Side-chain recognition between a minibinder and a putative pre-16S rRNA nuclease

An isoleucine at the start of a helix, directly beside an aspartate, gave this site a hydrophobic knob next to a negative charge. It belonged to the target, a putative pre-16S rRNA nuclease from Gammaproteobacteria, against which a 93-residue helical minibinder was varied. Every structure and binding outcome described here came from computation, not experiment.

Target sequence: MVNILGIDYGEKYIGYAVGNDISLTSSTQGTIIYKNQKKLFQEIEDLVNEWEVKLIILGLPINMDDTESKMSKEVRGFKEKIEKSLNIECKLHDERLSSFEAKHQMDMIKKNKTQPNPGIDALAAKVILESWLREKSKNV

Starting binder sequence: SSAFDAIYNAVSEAIFEALEDPNYDPDELVNTIYKYLLEAIEAGKLTDDEKGFFRRVLRIVAYYDPKNRDKLREVADLLANGDYDGVKAAIMQ

Structure prediction before any mutation:
Amino acid sequence: MVNILGIDYGEKYIGYAVGNDISLTSSTQGTIIYKNQKKLFQEIEDLVNEWEVKLIILGLPINMDDTESKMSKEVRGFKEKIEKSLNIECKLHDERLSSFEAKHQMDMIKKNKTQPNPGIDALAAKVILESWLREKSKNV
Amino acid sequence: SSAFDAIYNAVSEAIFEALEDPNYDPDELVNTIYKYLLEAIEAGKLTDDEKGFFRRVLRIVAYYDPKNRDKLREVADLLANGDYDGVKAAIMQ
């Protein structure tokens, strides 16, 4: 079982989700409020160490016409920096998620809440990670 | 801004309440999101943060709602291009 960290990179809000390659779901999620790059890298490093993360999945927000956006260029730069800083593999995943069919995803998430709502950025990261996990499971 | 924080919290709560309800109505959630988006547009041009937020929301709901997926993606594209009249037209169809 390998823990995997999904990231929805944004200018002010960065969402994250931690999941694994066995259950194909994520159970830990949250939002980082961007202050500066050093603090962001420290918070990601803390998550990587706490959960023994072996792989980061980073959402890639390319334009619908397949050209690079300002944000997708920032994401590619972030990938390089995080790989060097944390010595961890980081894979890009297309945020357009065009091939996913969801019928009963609500049942997988539903249960009595015992924690505050993690926020929309965390849910965005969960969506990115779970999309990637499901695509990987189809190829295995 | 404090207005953006209020929108963020209200939309986030609506999504998570829908995800926690086994009998949720996806069309009601979509209409609620469209309502907030239209209200934001009527207040003036959206900031980059507000556009980014609504694009993320539309992406999430499209992921979970195949019935409304094509329209949600159309609205997201129109919003990304700043075509607010197009957004209003697509929502009201």

In the starting model, the binder's first and third helices surrounded that isoleucine, target Ile120, with Tyr8, Ile15, Phe53 and Ile60. Binder Arg56 paired with target Asp8 and Asp121, and binder Arg59 with target Glu95, while the fourth helix lay against the target loops bearing Met64 and Arg96. Each mutant was built from and compared with the parent sequence, the best design at that point.

The F4Y mutation was predicted to be neutral and was not kept. Neither phenylalanine nor tyrosine at this first-helix position made lasting contact with the target, so the added hydroxyl had no evident partner.

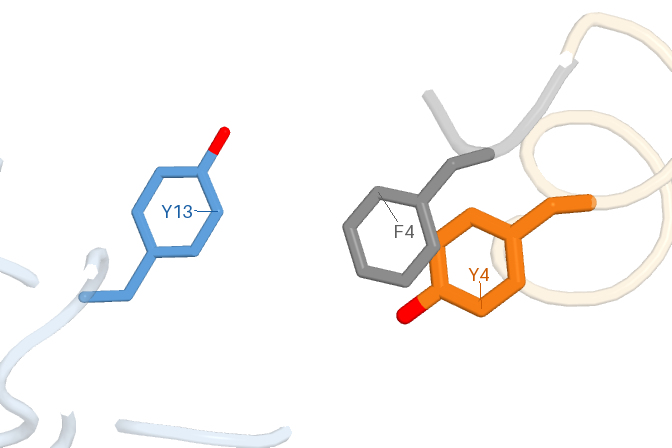
F4Y is shown near target Tyr13, with the old side chain in gray, the new one in orange and the target in blue. The close-ups each come from a single predicted structure, whose polar contacts are dashed; the text follows the consensus of the predictions, so the two can differ.

The mutant combining E74K and K88R ranked higher and became the parent sequence. These positions, in the fourth and fifth helices, did not engage the target before or after. Elsewhere, binder Arg56 settled against target Asp121, while binder Asp49 lost its salt bridge to target Lys12. The contacts did not explain the gain, and neither mutation could be credited alone.

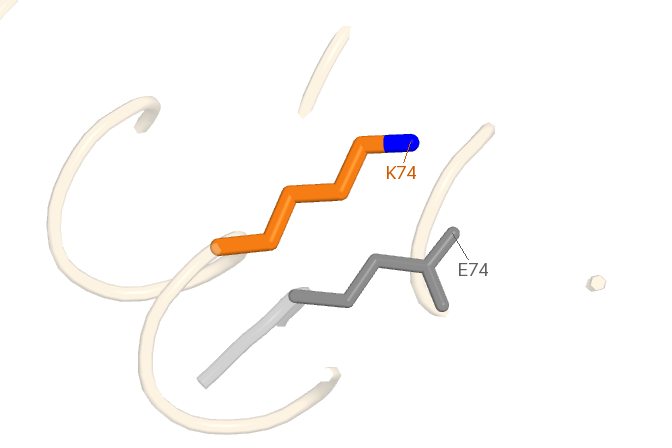
E74K is shown with no target residue near enough to draw.

Predicted affinity was essentially unchanged by E20D with N81Q, and the parent sequence stood. In the first helix, Asp20 formed a salt bridge with target Lys113, whereas the glutamate had only grazed target Asn117. In the fourth, Gln81 gave up a marginal contact with target Asn63. The new ion pair thus came with no net advantage.

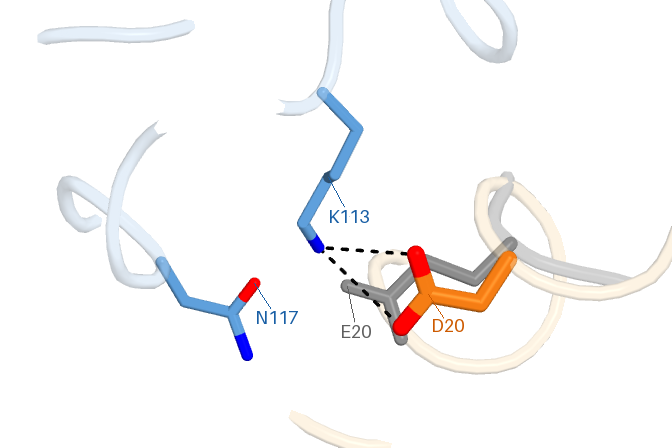
E20D is shown with target Lys113 and Asn117.

Together, Y8H and R59G ranked far lower and were discarded. Binder Tyr8 had only brushed target Asp121, but Arg59 had rested against target Glu95 in a salt bridge. The mutant could not be placed reliably on the target, so its contacts were unknown. Glycine removed the charge and may have loosened the third helix, although its effect could not be separated from that of the histidine.

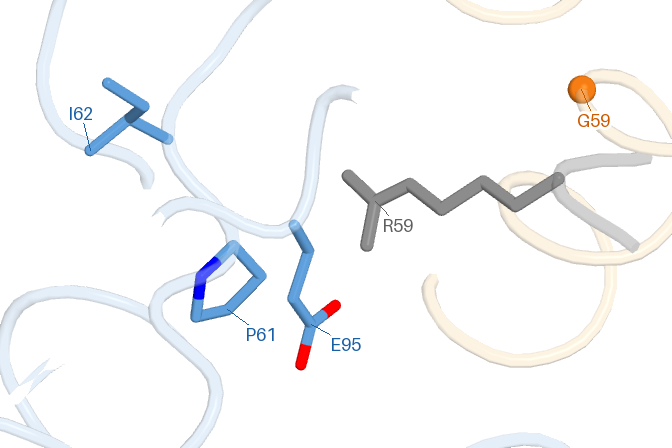
R59G is shown with target Pro61, Ile62 and Glu95.

Y63L was predicted to be deleterious. From the third helix, the tyrosine had spanned target Leu97, Val127 and Ser131 and hydrogen-bonded to target Arg134, whereas leucine met only target Ala102. The ring's reach and its hydroxyl probably suited this partly polar surface, and tyrosine was retained.

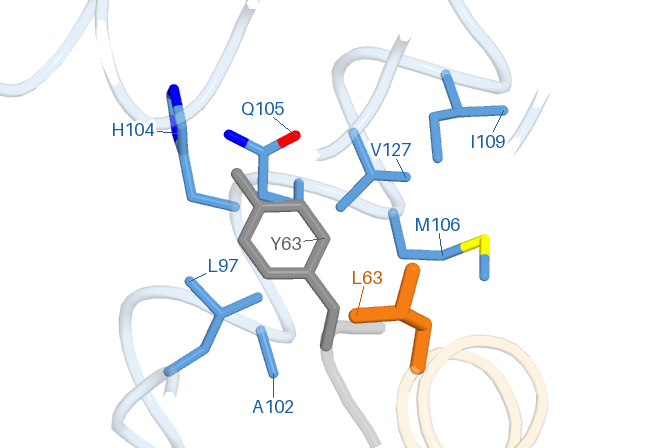
Y63L is shown among target residues including Leu97, Ala102 and Val127.

The mutant carrying E20Q and R59F ranked level with the parent sequence and was not adopted. Binder Gln20 lay against target Lys113. Binder Phe59 abandoned target Glu95 for target Met64 and Arg96. New packing by the ring may have offset the lost salt bridge, though the glutamine could also have contributed.

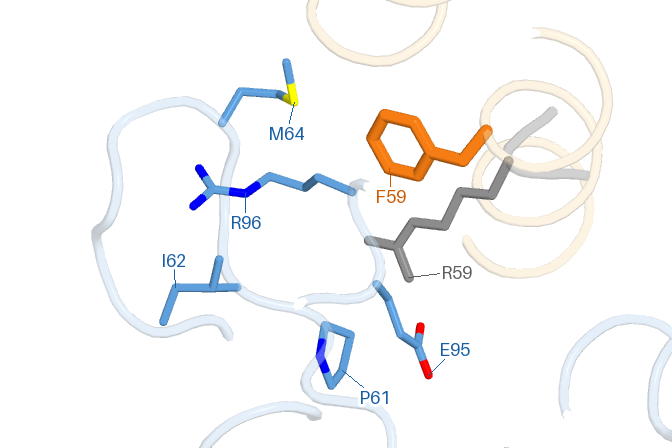
R59F is shown with target residues including Met64, Glu95 and Arg96.

With F16Q and R55S, predicted affinity decreased sharply, and neither was kept. Phe16, in the binder's first helix, had covered target Asn117 through Ile120 as well as Leu123, of which glutamine reached only Asn117. Ser55, in the third helix, lost the arginine's glancing contact with target Pro61. Loss of the broad aromatic surface was a plausible cause, but the mutations were not tested apart.

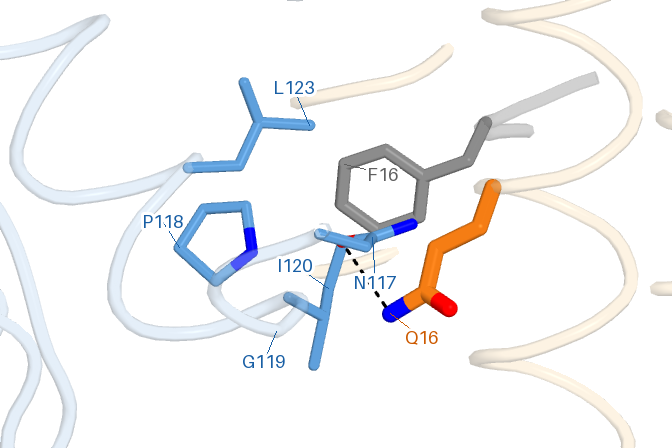
F16Q is shown with target Asn117 through Ile120 and Leu123.

The I60V mutant ranked lower, so isoleucine stayed in the third helix. Valine preserved the contacts with target Leu123 and Ala124 and even added target Ile120, which binder Ser12 ceased to touch. These changes offered no clear explanation, although a side chain shorter by one carbon may have filled the hydrophobic space less snugly.

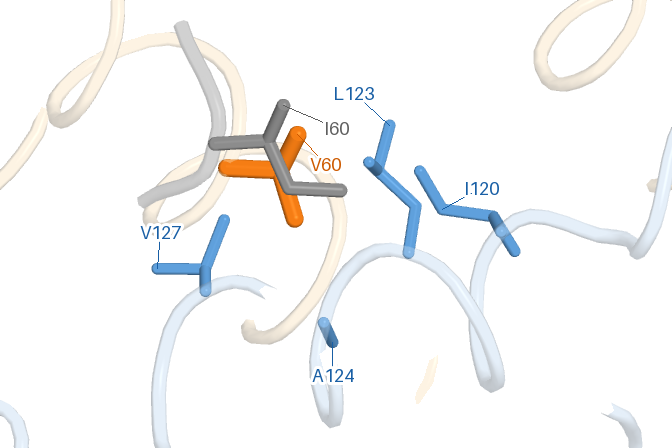
I60V is shown with target Ile120, Leu123, Ala124 and Val127.

The pair F16R and R73Q was predicted to be deleterious and was dropped. Binder Arg16 only skimmed target Asn117, leaving the phenylalanine's other partners behind. In the fourth helix, Gln73 lost the arginine's contact with target Met64 and its hydrogen bonds to the target backbone at Arg96 and Leu97. The whole binder also shifted, and the cost could not be assigned to either position.

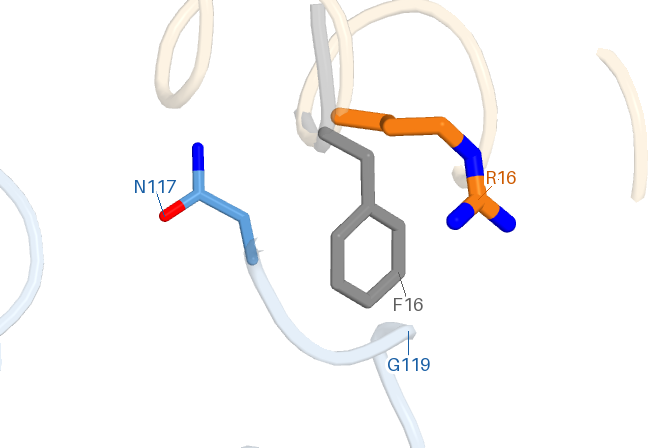
F16R is shown with target Asn117 and Gly119, the old binder superimposed on the new pose.

With R73L, predicted affinity increased greatly, and this mutant became the parent sequence. Leucine gave up the arginine's hydrogen bonds to the target backbone at Arg96 and Leu97, and nestled against target Met64 and Arg96. A compact nonpolar group probably suited the methionine and the aliphatic part of the target arginine, and it removed a positive charge from beside that arginine. The binder's third helix gained contacts too: Arg55 paired with target Glu95, Arg56 hydrogen-bonded to the backbone of target Asp8, and Val57 reached target Ile120.

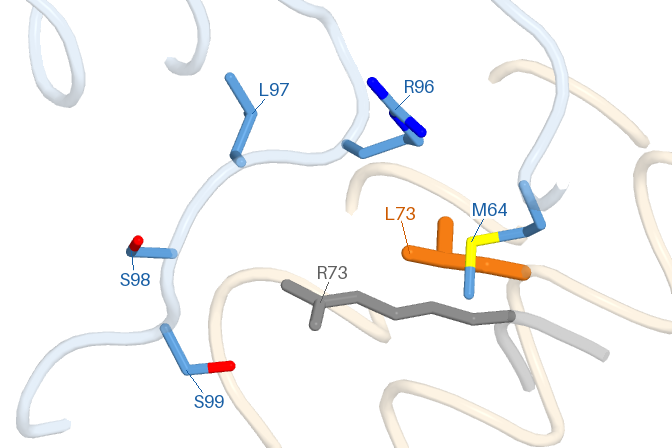
R73L is shown with target Met64 and Arg96 through Ser99.

R59L ranked far below this new parent sequence and was rejected. Leucine still touched target Glu95 but could not reproduce the arginine's salt bridges to target Asp8 and Glu95. Binder Arg56 also lost its hydrogen bonds to the target backbone at Asp8 and Tyr13. Removing the charge without gaining new packing apparently left this acidic patch poorly matched.

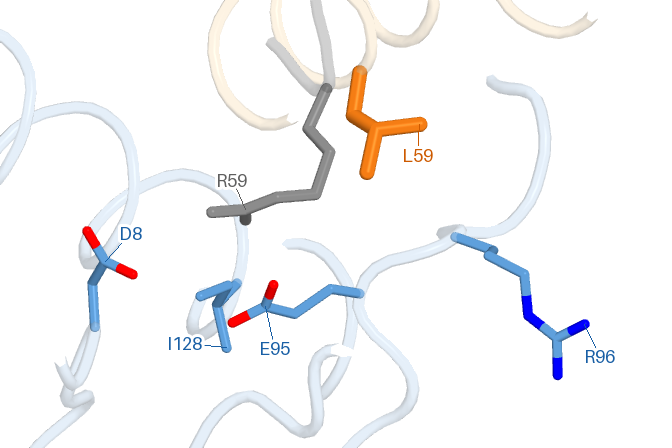
R59L is shown with target Asp8, Glu95, Arg96 and Ile128.

The L73Q mutation was predicted to be strongly deleterious, and leucine stayed. Glutamine kept target Met64, exchanged target Arg96 for Leu97, and hydrogen-bonded to the latter's backbone. Meanwhile, the backbone of binder Ala62 and Tyr63 lost hydrogen bonds to target Ser99 and Phe100. As with arginine, a polar bond from position 73 seemed worth less than leucine's nonpolar fit.

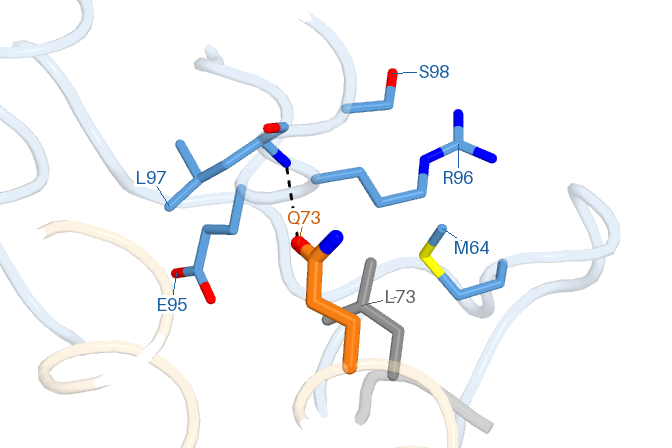
L73Q is shown with target Met64 and Glu95 through Ser98.

Predicted affinity decreased with D77S, which was not retained. From the fourth helix, aspartate had lain against target Asn63 and Met64 and hydrogen-bonded to the backbone of the methionine. Serine still touched target Met64 but made no such bond, which may have loosened this edge of the interface.

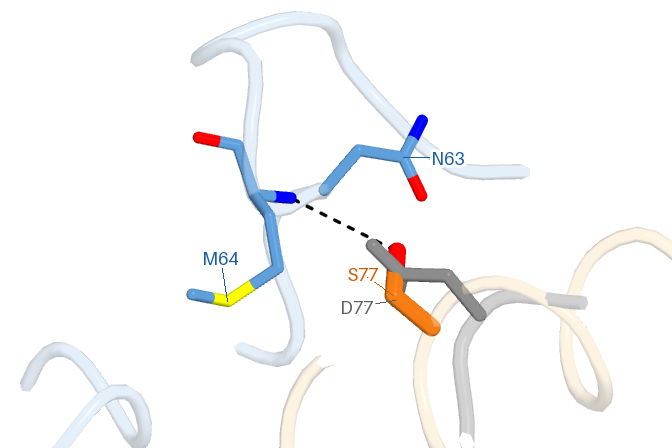
D77S is shown with target Asn63 and Met64.

A mutant with E17D and L73Q ranked lower and was set aside. Position 17, in the first helix, stayed clear of the target with either acid. Binder Gln73 again traded contact with target Arg96 for a bond to the backbone of target Leu97, and binder Val57 withdrew from target Ile120. Given its effect alone, L73Q was the likely cause, though the contacts did not explain the milder penalty here.

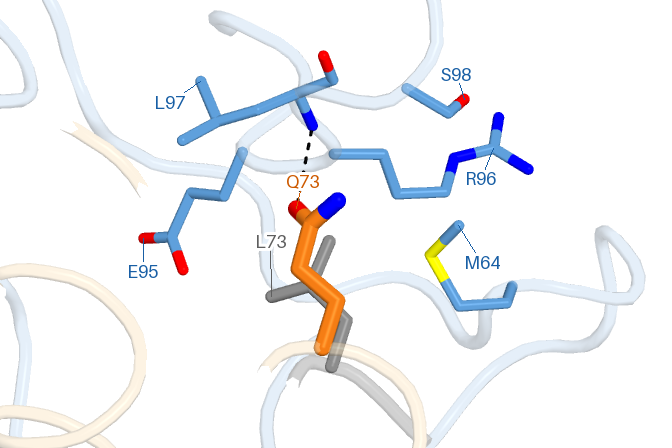
L73Q is shown with target residues including Met64, Arg96 and Leu97.

Combining K35G with R59L decreased predicted affinity steeply, leaving the parent sequence in place. Position 35, in the second helix, had no target partner in either form. Binder Leu59 again touched target Glu95 without the arginine's salt bridges, and the resemblance to R59L alone suggested that this loss was sufficient.

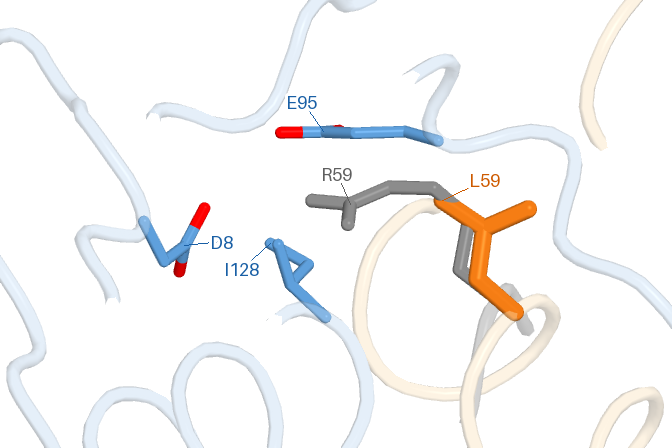
R59L is shown with target Asp8, Glu95 and Ile128.

I15V with R59L was predicted to be severely deleterious and was not carried forward. In the first helix, Val15 maintained the isoleucine's contact with target Ile120, while binder Leu59 lacked the ion pairs with target Asp8 and Glu95. Any effect of the smaller valine was obscured by the probable cost of R59L.

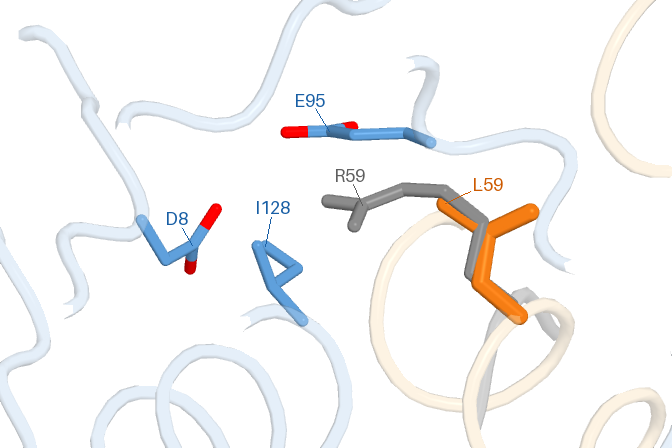
R59L is shown beside target Asp8, Glu95 and Ile128.

D77M ranked lower, and aspartate remained. Methionine met target Met64 but lost the hydrogen bond to its backbone and the contact with target Asn63. A small polar residue and a long nonpolar one had now fared alike, suggesting that the backbone bond mattered more than bulk.

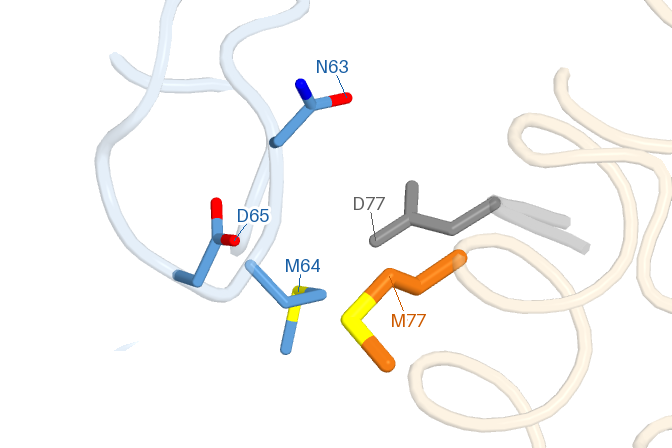
D77M is shown with target Asn63, Met64 and Asp65.

R59L and D77S together were predicted to be neutral, although each had been deleterious alone, and the parent sequence was kept. Binder Leu59 still lacked salt bridges, but now reached target Leu97, Val127 and Ile128 as well as Glu95. Binder Ser77 this time preserved the hydrogen bond to the backbone of target Met64, and binder Leu19 and Tyr24 gained contact with target Met108. These contacts may have compensated for the missing charges. The effects of the single mutations did not simply add.

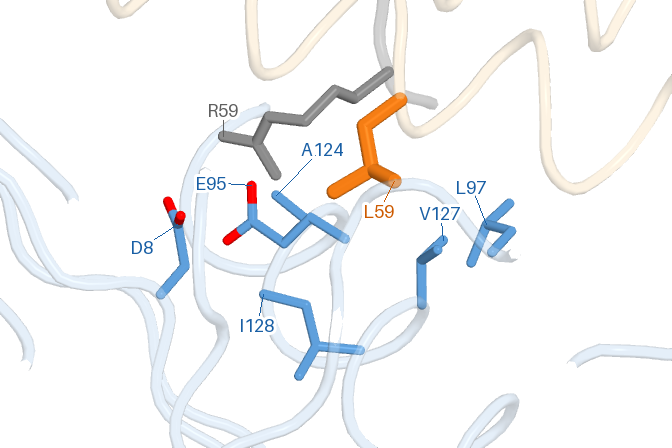
R59L is shown with target residues including Glu95, Leu97, Val127 and Ile128.

The R55I mutant ranked far lower and was discarded. From the third helix, arginine had formed a salt bridge with target Glu95, whereas isoleucine found no stable partner. Neighboring binder Arg56 also lost its hydrogen bonds to the target backbone at Asp8 and Tyr13, suggesting that the arginines worked as a connected network.

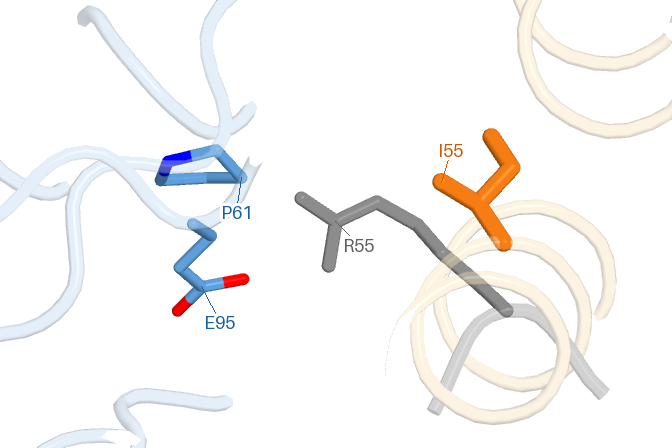
R55I is shown with target Pro61 and Glu95.

The best design overall carried E74K, K88R and R73L. It ranked far higher than the starting binder, and its interface was predicted with confidence.

Final binder sequence: SSAFDAIYNAVSEAIFEALEDPNYDPDELVNTIYKYLLEAIEAGKLTDDEKGFFRRVLRIVAYYDPKNRDKLLKVADLLANGDYDGVRAAIMQ

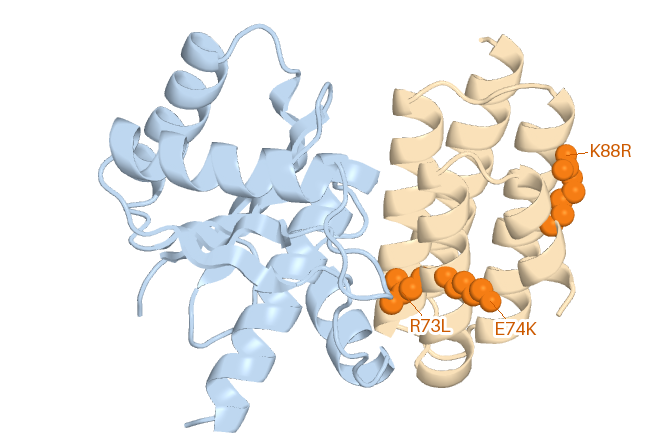
The whole final complex is shown with the target in pale blue, the binder in pale orange and the side chains that differ from the start as orange spheres.

The predictions favored a binder that matched each part of the site with its own chemistry. Around target Ile120 and Leu123, they favored a hydrophobic cover of binder Ile15, Phe16, Phe53, Val57 and Ile60, with binder Tyr63 extending it to target Leu97 and Val127. Smaller side chains at 60 or 63 ranked lower, as did polar replacements at 16, although those were seen only alongside other mutations.

Opposite target Asp8, Glu95 and Asp121, the predictions favored arginines at binder positions 55, 56 and 59, with the case for Arg56 resting on its contacts alone. Removing the charge at 55 or 59 was best avoided. Hydrophobic residues at 59 broke even only in double mutants where they found new packing.

Beside target Met64 and Arg96, the predictions favored leucine at binder position 73 over arginine or glutamine, despite the hydrogen bonds those could form. One helical turn away, at 77, they favored an aspartate bonded to the target backbone over serine or methionine.